Mutating a minibinder against yeast UBC12

The target is the NEDD8-conjugating enzyme UBC12 from Saccharomyces cerevisiae.

Target sequence: MLKLRQLQKKKQKENENSSSIQPNLSAARIRLKRDLDSLDLPPTVTLNVITSPDSADRSQSPKLEVIVRPDEGYYNYGSINFNLDFNEVYPIEPPKVVCLKKIFHPNIDLKGNVCLNILREDWSPALDLQSIITGLLFLFLEPNPNDPLNKDAAKLLCEGEKEFAEAVRLTMSGGSIEHVKYDNIVSP

Starting binder sequence: SEEEIKKALIEEVLDQNEVLEDEFEKELKKVKDPKIKKEQNDKAQALVELSYNELKKAEEYTAKELKKKLKFLMDYVRKEFEEIFKVLRKNQ

Predicted complex (target, then binder):
């Protein structure tokens, strides 16, 4: 077994000589496989494997697509896609999560960045893929105006539920607000 | 200094891994089934790689951030080795 202190000595030598070694087995991929095997998805969530953790190509990180279809609340009848990208230090660090649709939501910006506490300051390795997916669904059931990435959406939610609901319905159908055109996310 | 703090945090990880690696080698020698030896050795090596990859990111973090990340790493790696030890001890 190659030991950690030996790897540290090799790293120092390789930085001088520009060489790298990749083991056959990844702890991040082993953990992700375990997380996938233990999933219990609600009917409001679909998961697609884009780049498998079983792939022999270690140059590509594992990638999942998570599709959330809320069945209540402001985003009812919507279909929202997320890309989850797992680097080599998962679960020490959370995956990178990006919303693939341009939507009007307090906690998701127009670039698709997602504000969810368990992906940031509240992450720990005790959390898993199930926890992340549950958190993503919860964003659409309980939009949070108190720590917004989209200040216009958060302000509207605070000013009145009716006005916020109208803005969400408009943008979900592919409409525009203030010259920003949103993606049509209404489920067929 | 911040560099001295980071160096001490990294050394703590190296020390814990040395203890786990030594115990792993000791317990692995007692296992006769070659499939179990290979499977558990591959898992142990993957955990060493995880530690190595997290330590490579040390310059990206402040000392405070690194302390949190390495605490997560040390706790996670220890728990994963405990599961390996259960399998090794069951198969001796």
């Amino acid at each position: 077994m190659l030991k950690l202190r030996q790897l540290q000595k090799k790293k120092q030598k390789e930085n001088e000589n520009s060489s790298s070694i990749q083991p056959n087995l990844s702890a991040a991929r082993i953990r992700l496989k375990r997380d996938l095997d233990s999933l219990d998805l609600p009917p409001t969530v679909t998961l697609n494997v884009i780049t498998s953790p079983d792939s022999a190509d270690r140059s590509q990180s594992p990638k999942l697509e998570v599709i959330v279809r809320p069945d209540e609340g402001y985003y009812n009848y919507g279909s929202i896609n997320f890309n989850l990208d797992f680097n080599e230090v998962y679960p020490i660090e959370p995956p990178k999560v990006v919303c693939l649709k341009k939507i009007f939501h307090p906690n998701i910006d127009l670039k698709g960045n997602v504000c969810l506490n368990i992906l940031r300051e509240d992450w720990s390795p005790a959390l898993d893929l199930q926890s992340i997916i549950t958190g993503l669904l919860f964003l659409f059931l309980e939009p949070n105006p108190n720590d917004p990435l989209n200040k216009d959406a958060a302000k509207l939610l605070c000013e009145g539920e009716k006005e916020f609901a109208e803005a969400v319905r408009l943008t979900m159908s592919g409409g525009s607000i203030e010259h920003v055109k949103y993606d049509n996310i209404v489920s067929p | 200094s911040e560099e001295e703090i980071k160096k001490a945090l990294i050394e703590e990880v190296l020390d814990q891994n040395e203890v786990l690696e030594d115990e792993f080698e000791k317990e692995l020698k007692k296992v006769k089934d070659p499939k179990i030896k290979k499977e558990q050795n591959d898992k142990a090596q993957a955990l060493v790689e995880l530690s190595y990859n997290e330590l490579k990111k040390a310059e990206e973090y402040t000392a405070k951030e690194l302390k949190k990340k390495l605490k997560f790493l040390m706790d996670y790696v220890r728990k994963e080795f405990e599961e390996i030890f259960k399998v090794l001890r069951k198969n001796q």

All structures and binding outcomes here are computed predictions, and none has been measured.

The first mutant carries V48M. In the starting design, which serves as the reference, Val48 on binder helix 2 rests against target Lys3 and Leu4. The way I see it, V48M is a predicted loss for binding. The methionine only grazes target Met1, Leu2, Leu4 and Leu7, and binder Glu49 and Tyr52 lose contact with target Pro23 and Lys11, respectively. The flexible chain probably settles less well here than valine does. Val48 stays.

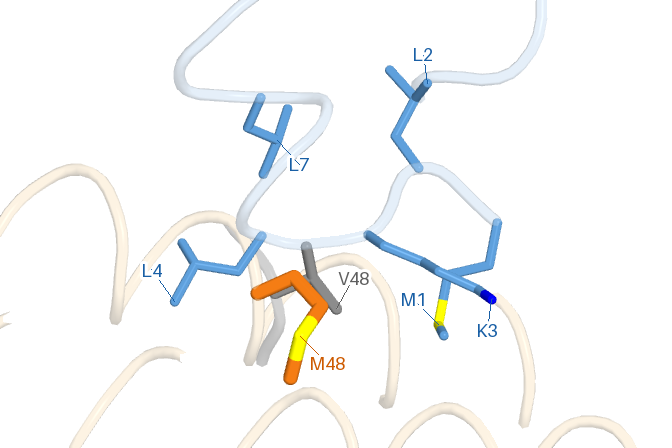
V48M beside target Met1, Leu2, Lys3, Leu4 and Leu7, with the old side chain in gray, the new one in orange and target residues in blue. Throughout, dashed lines are the polar contacts of just the one model drawn; the text goes by what most predictions agree on, which may be fewer bonds.

Next is L14Y, on binder helix 1, where the leucine touches target Leu4 and Arg5. My comment on L14Y: it seems not to matter for predicted binding. Tyrosine keeps both contacts and adds a hydrogen bond to target Gln8, but the salt bridge from binder Glu18 to target Arg5 disappears. Gains and losses may cancel, and the reference is unchanged.

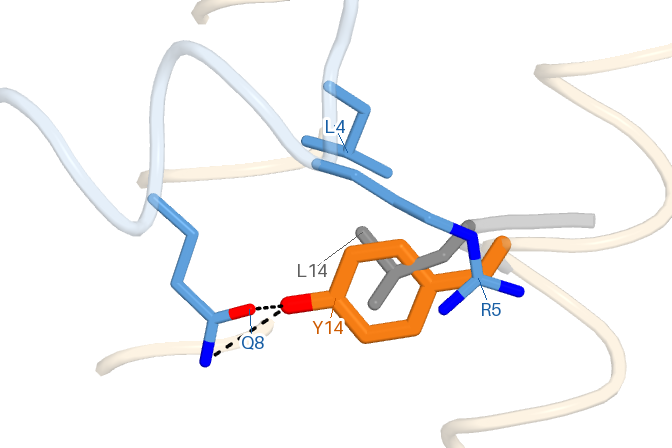
L14Y with target Leu4, Arg5 and Gln8.

K43I and S51F come together on binder helix 2. Lys43 only brushes target Leu25, while Ser51 sits against target Leu4. Checked in silico, the pair looks like a large downgrade. The binder cannot be placed on the target with confidence, so there are no new contacts to explain the result, and neither mutation can be blamed alone. Both are dropped.

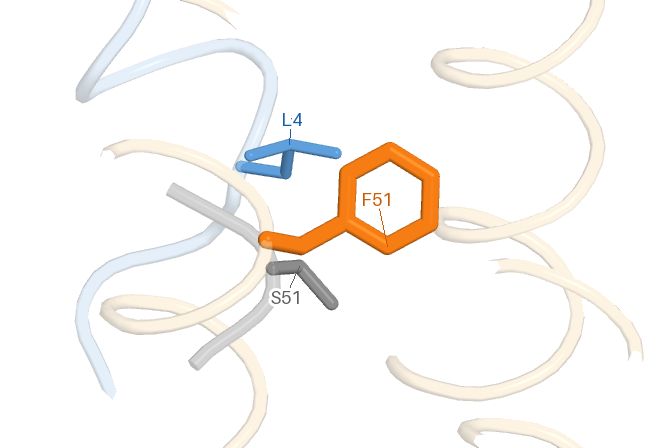
S51F with target Leu4.

E54H replaces a glutamate on binder helix 2 that touches target Ile92 and lies near the negative charge of target Glu93. Predicted binding after E54H is stronger. The histidine contacts target Val89, Ile92 and Glu93 and hydrogen-bonds to the Val89 backbone, while binder Lys69 gains a salt bridge to Glu93. Relief of charge repulsion is a likely reason, perhaps helped by a closer fit to this target loop. The E54H mutant becomes the reference.

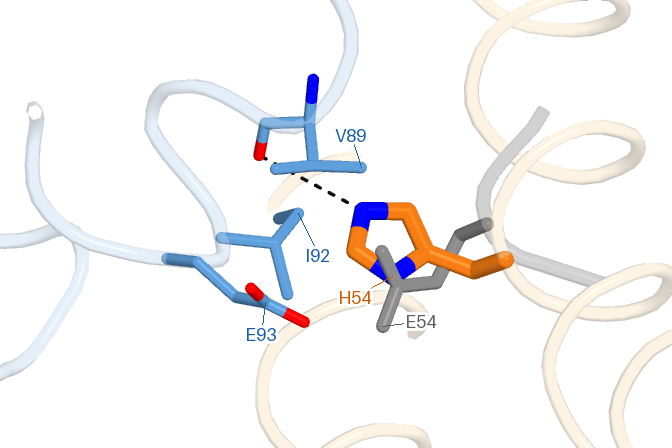
E54H with target Val89, Ile92 and Glu93.

The next mutant combines L14F and Y52F. Binder Leu14 touches target Leu4 and Arg5, and Tyr52, on binder helix 2, lies along target Leu7, Gln8 and Lys11. For this pair, the report is that predicted binding holds. Phe14 adds target Gln8 to the old contacts and Phe52 adds target Leu4, while binder Glu18 loses its salt bridge to target Arg5. The ring at position 52 seems to do the job without its hydroxyl. Neither mutation is kept.

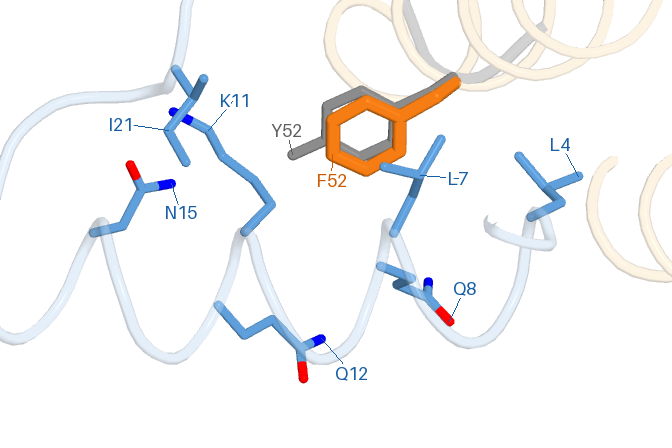
Y52F among target residues including Leu4, Leu7, Gln8 and Lys11.

E49F on binder helix 2 is paired with F72D on helix 3. In the reference, Glu49 hardly reaches target Leu7, and Phe72 lies against target Trp123, Ser124 and Pro125. The binder with E49F and F72D is predicted to outbind the reference slightly. Phe49 contacts target Leu7, Ile21, Gln22 and Pro23. Asp72 retains only Pro125, and binder Lys68 loses a hydrogen bond to the backbone of target Glu121. New nonpolar contact at 49 may outweigh the losses around 72, though the effects are not separated. Both mutations enter the reference.

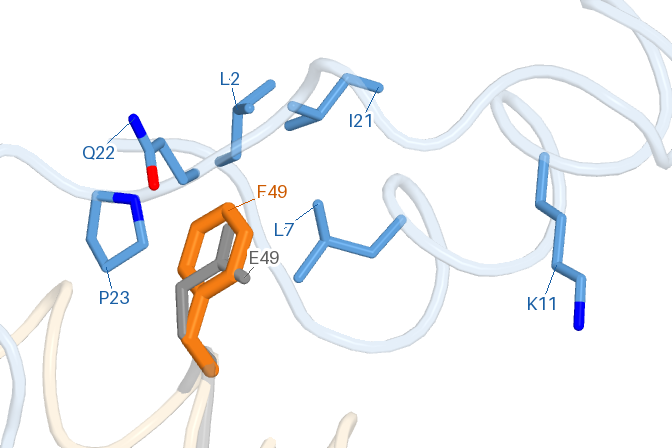
E49F among target residues including Leu7, Ile21, Gln22 and Pro23.

L14E puts an acid in place of the binder leucine that touches target Leu4 and Arg5. As I read the prediction, L14E is a non-event for binding. Glu14 keeps those contacts, forms a salt bridge and a backbone hydrogen bond with Arg5, and hydrogen-bonds to target Gln8. Binder Glu11 loses its own bridge to Arg5, so the new acid probably just takes over at an arginine already well supplied with partners. Leu14 stays.

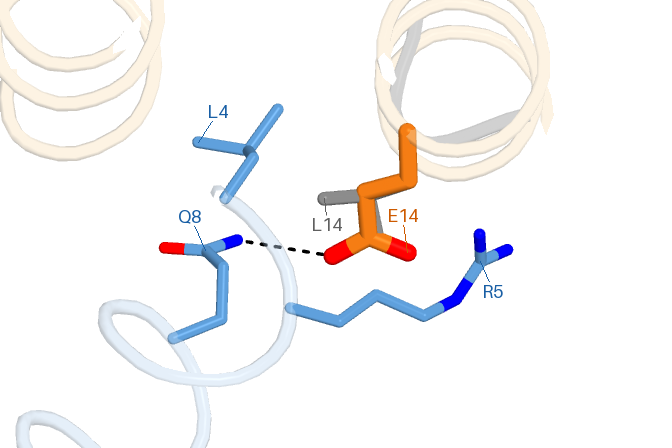
L14E with target Leu4, Arg5 and Gln8.

Q45E and A46V alter neighbors on binder helix 2. Gln45 touches target Met1 and Leu2 and hydrogen-bonds to the Leu2 backbone, while Ala46 sits against target Leu25 and Ala27. My comment on this pair: it seems to hurt predicted binding badly. Glu45 keeps only Met1, and Val46 additionally reaches target Pro23 and Ile30. Binder Asp42 lets go of target Asn24, and binder Glu25 loses its salt bridge to target Lys3. Glutamate lacks the hydrogen-bond donor of glutamine's amide, and branched valine may crowd a site suited to alanine. Either could be responsible, and both are dropped.

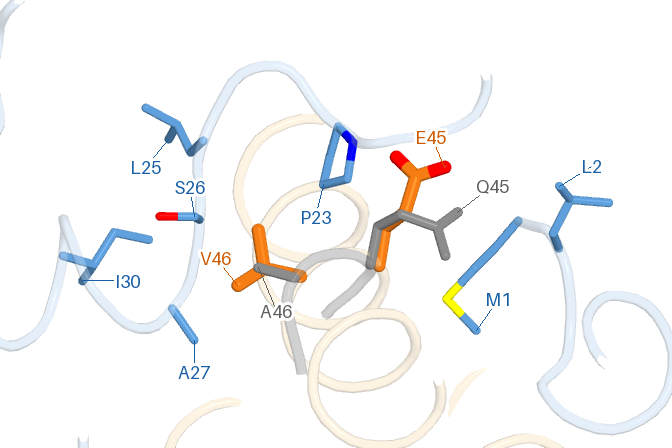
Q45E and A46V among target residues including Met1, Leu2, Pro23, Leu25, Ala27 and Ile30.

A44L and L55V also lie on binder helix 2, where Ala44 skims target Met1 and Leu55 touches target Leu4. Checked in silico, the pair looks like a wash. Leu44 makes fuller contact with Met1, but the shorter Val55 leaves Leu4 and only grazes target Gln8. One hydrophobic contact appears to be traded for another. The reference stands.

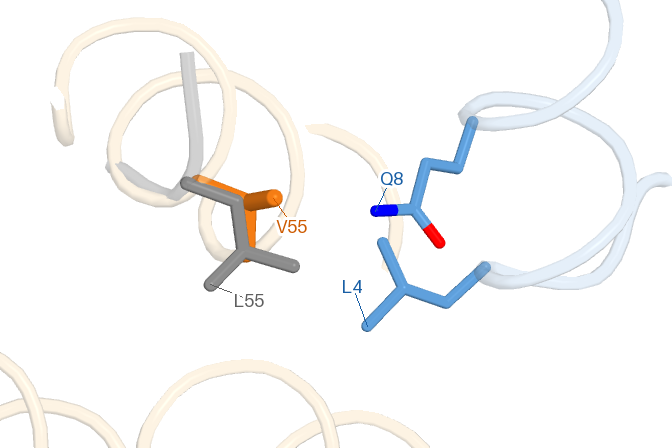
L55V with target Leu4 and Gln8.

L14Y now comes with F49I. Binder Leu14 touches target Leu4 and Arg5, and binder Phe49 spans target Leu7, Ile21, Gln22 and Pro23. Modelled binding after these mutations is weaker. Tyr14 adds target Gln8, while Ile49 keeps only Ile21 and Pro23. Binder Asp42 and Ala46 also lose target Asn24 and Leu25, respectively. Since L14Y alone is neutral in the starting design, losing the broad ring at 49 is the likelier cause. Neither mutation is kept.

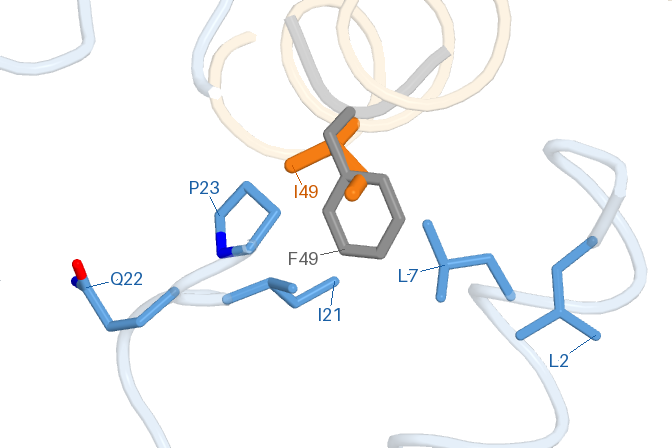
F49I with target Leu2, Leu7, Ile21, Gln22 and Pro23.

L14Y is then made alone in the current reference, again replacing the leucine beside target Leu4 and Arg5. For this mutation, the report is that computed binding holds. Tyr14 touches the same residues. Binder Glu18 loses its salt bridge to Arg5, while binder Lys56 gains one to target Glu88. The neutral result points to F49I as the source of the previous mutant's loss. Leu14 remains.

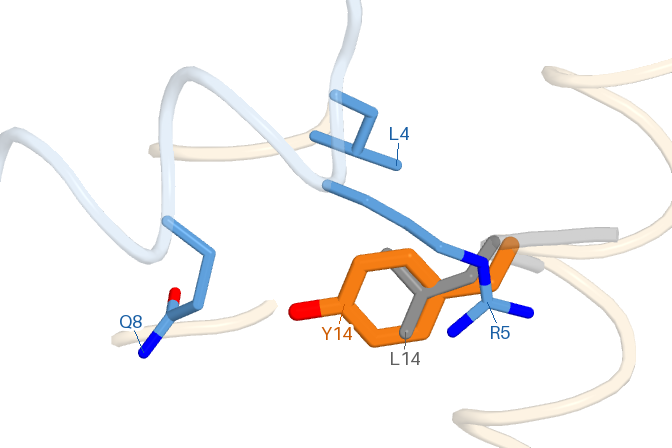
L14Y beside target Leu4, Arg5 and Gln8.

L55Y enlarges a binder helix 2 residue that rests on target Leu4. The binder with L55Y is predicted to match the reference. The tyrosine lies against target Gln8 and Lys11 instead, and binder His54 loses its hydrogen bond to the backbone of target Val89. Together with the L55V result, this suggests that contact between position 55 and Leu4 is replaceable. The mutation is not carried forward.

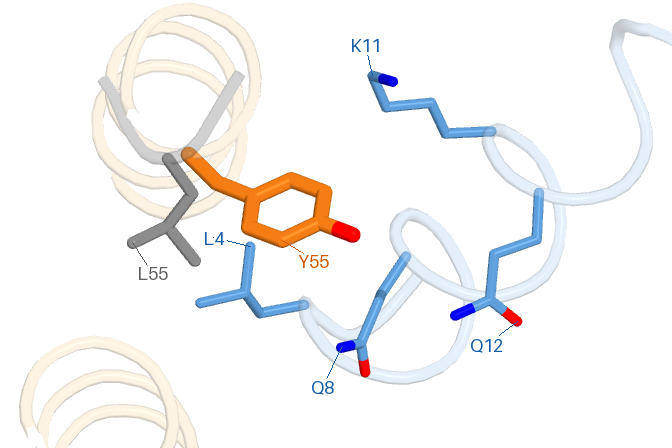
L55Y with target Leu4, Gln8, Lys11 and Gln12.

N17S on binder helix 1 is combined with H54M. Asn17 touches target Leu4, while His54 contacts target Val89, Ile92 and Glu93 and hydrogen-bonds to the Val89 backbone. The way I see it, the pair is a predicted gain for binding. Ser17 still touches Leu4, and Met54 lies against Val89 and Ile92 without the hydrogen bond. Binder Lys69 gains a hydrogen bond to the Ile92 backbone and binder Lys57 gains contact with Glu93, although binder Glu60 now brings a like charge near that acid. Methionine may suit the loop's nonpolar side chains, but its share cannot be separated from that of Ser17. This mutant becomes the reference.

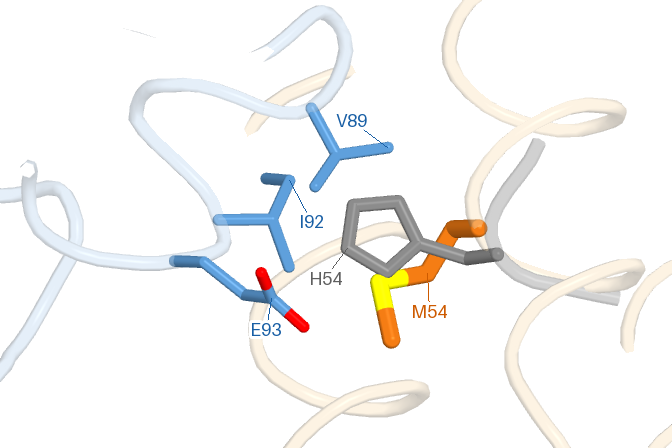
H54M with target Val89, Ile92 and Glu93.

V48F and K56Q change binder helix 2, where Val48 touches target Lys3 and Leu4 and Lys56 lies against target Lys11. My comment on this pair: it seems to make no difference to predicted binding. Phe48 contacts target Met1 instead, and Gln56 hydrogen-bonds to target Gln8 and Lys11. Those bonds may offset a cost at 48, or phenylalanine may simply be better tolerated there than methionine. The reference is unchanged.

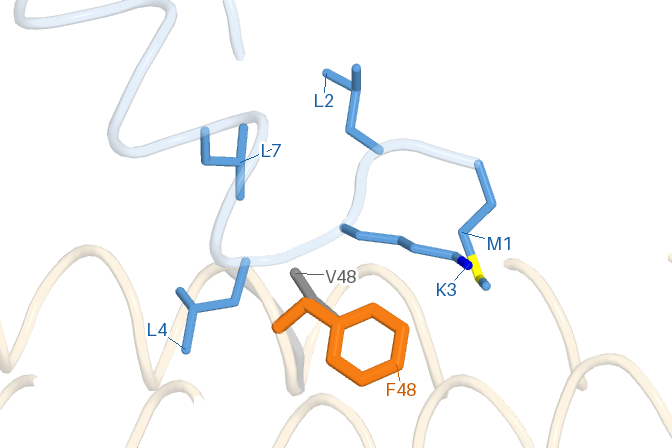
V48F with target Met1, Leu2, Lys3, Leu4 and Leu7.

S51Y and M54S fall on the same binder helix. Ser51 touches target Leu4, and Met54 touches target Val89 and Ile92. Checked in silico, the pair looks about even with the reference. Tyr51 keeps the Leu4 contact, whereas Ser54 scarcely reaches Val89 and Ile92. Either the tyrosine compensates, or bulk at 54 matters less than the absence of an acid. Position 51 can evidently hold a ring here, so size alone is a poor explanation for the loss with K43I and S51F. Neither mutation is kept.

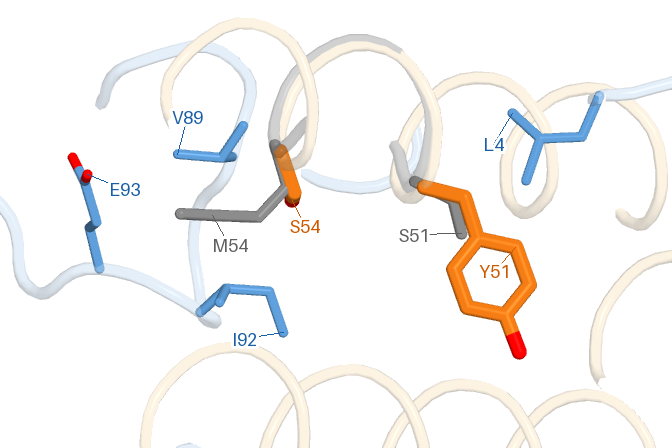
S51Y and M54S with target Leu4, Val89, Ile92 and Glu93.

The best design carries N17S, E49F, E54M (by way of histidine) and F72D. It is predicted to bind far better than the starting design, and its interface is modelled with confidence.

Final binder sequence: SEEEIKKALIEEVLDQSEVLEDEFEKELKKVKDPKIKKEQNDKAQALVFLSYNMLKKAEEYTAKELKKKLKDLMDYVRKEFEEIFKVLRKNQ

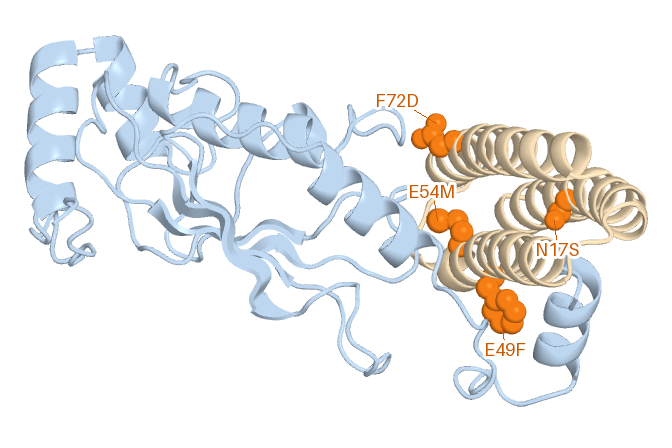
The final complex, with the target in pale blue, the binder in pale orange and the side chains that differ from the start as orange spheres.

The predictions favor a binder that holds both the target's N-terminal segment and its loop from Val89 to Glu93. At the N-terminus, acids meet the target's basic residues: binder Glu11, Asp15 and Glu18 pair with Arg5, and binder Asp22 and Glu25 with Lys3. Binder Leu14, Val48, Tyr52 and Leu55 gather around target Leu4. Position 14 accepts aromatic or acidic replacements without benefit, while 48 does better with valine than methionine. Binder position 49 favors an aromatic ring reaching from target Leu7 to Pro23.

At the loop, the predictions favor an uncharged residue at binder position 54, such as methionine or histidine. Binder Leu50, Leu73 and Tyr76 cover target Ile92, and binder Lys57 pairs with target Glu93, although no mutant tests these positions. The predictions argue against glutamate at 54, isoleucine at 49, replacing Gln45 and Ala46 together with glutamate and valine, and combining K43I with S51F. An added hydrogen bond or salt bridge is expected to bring little when it displaces an existing contact.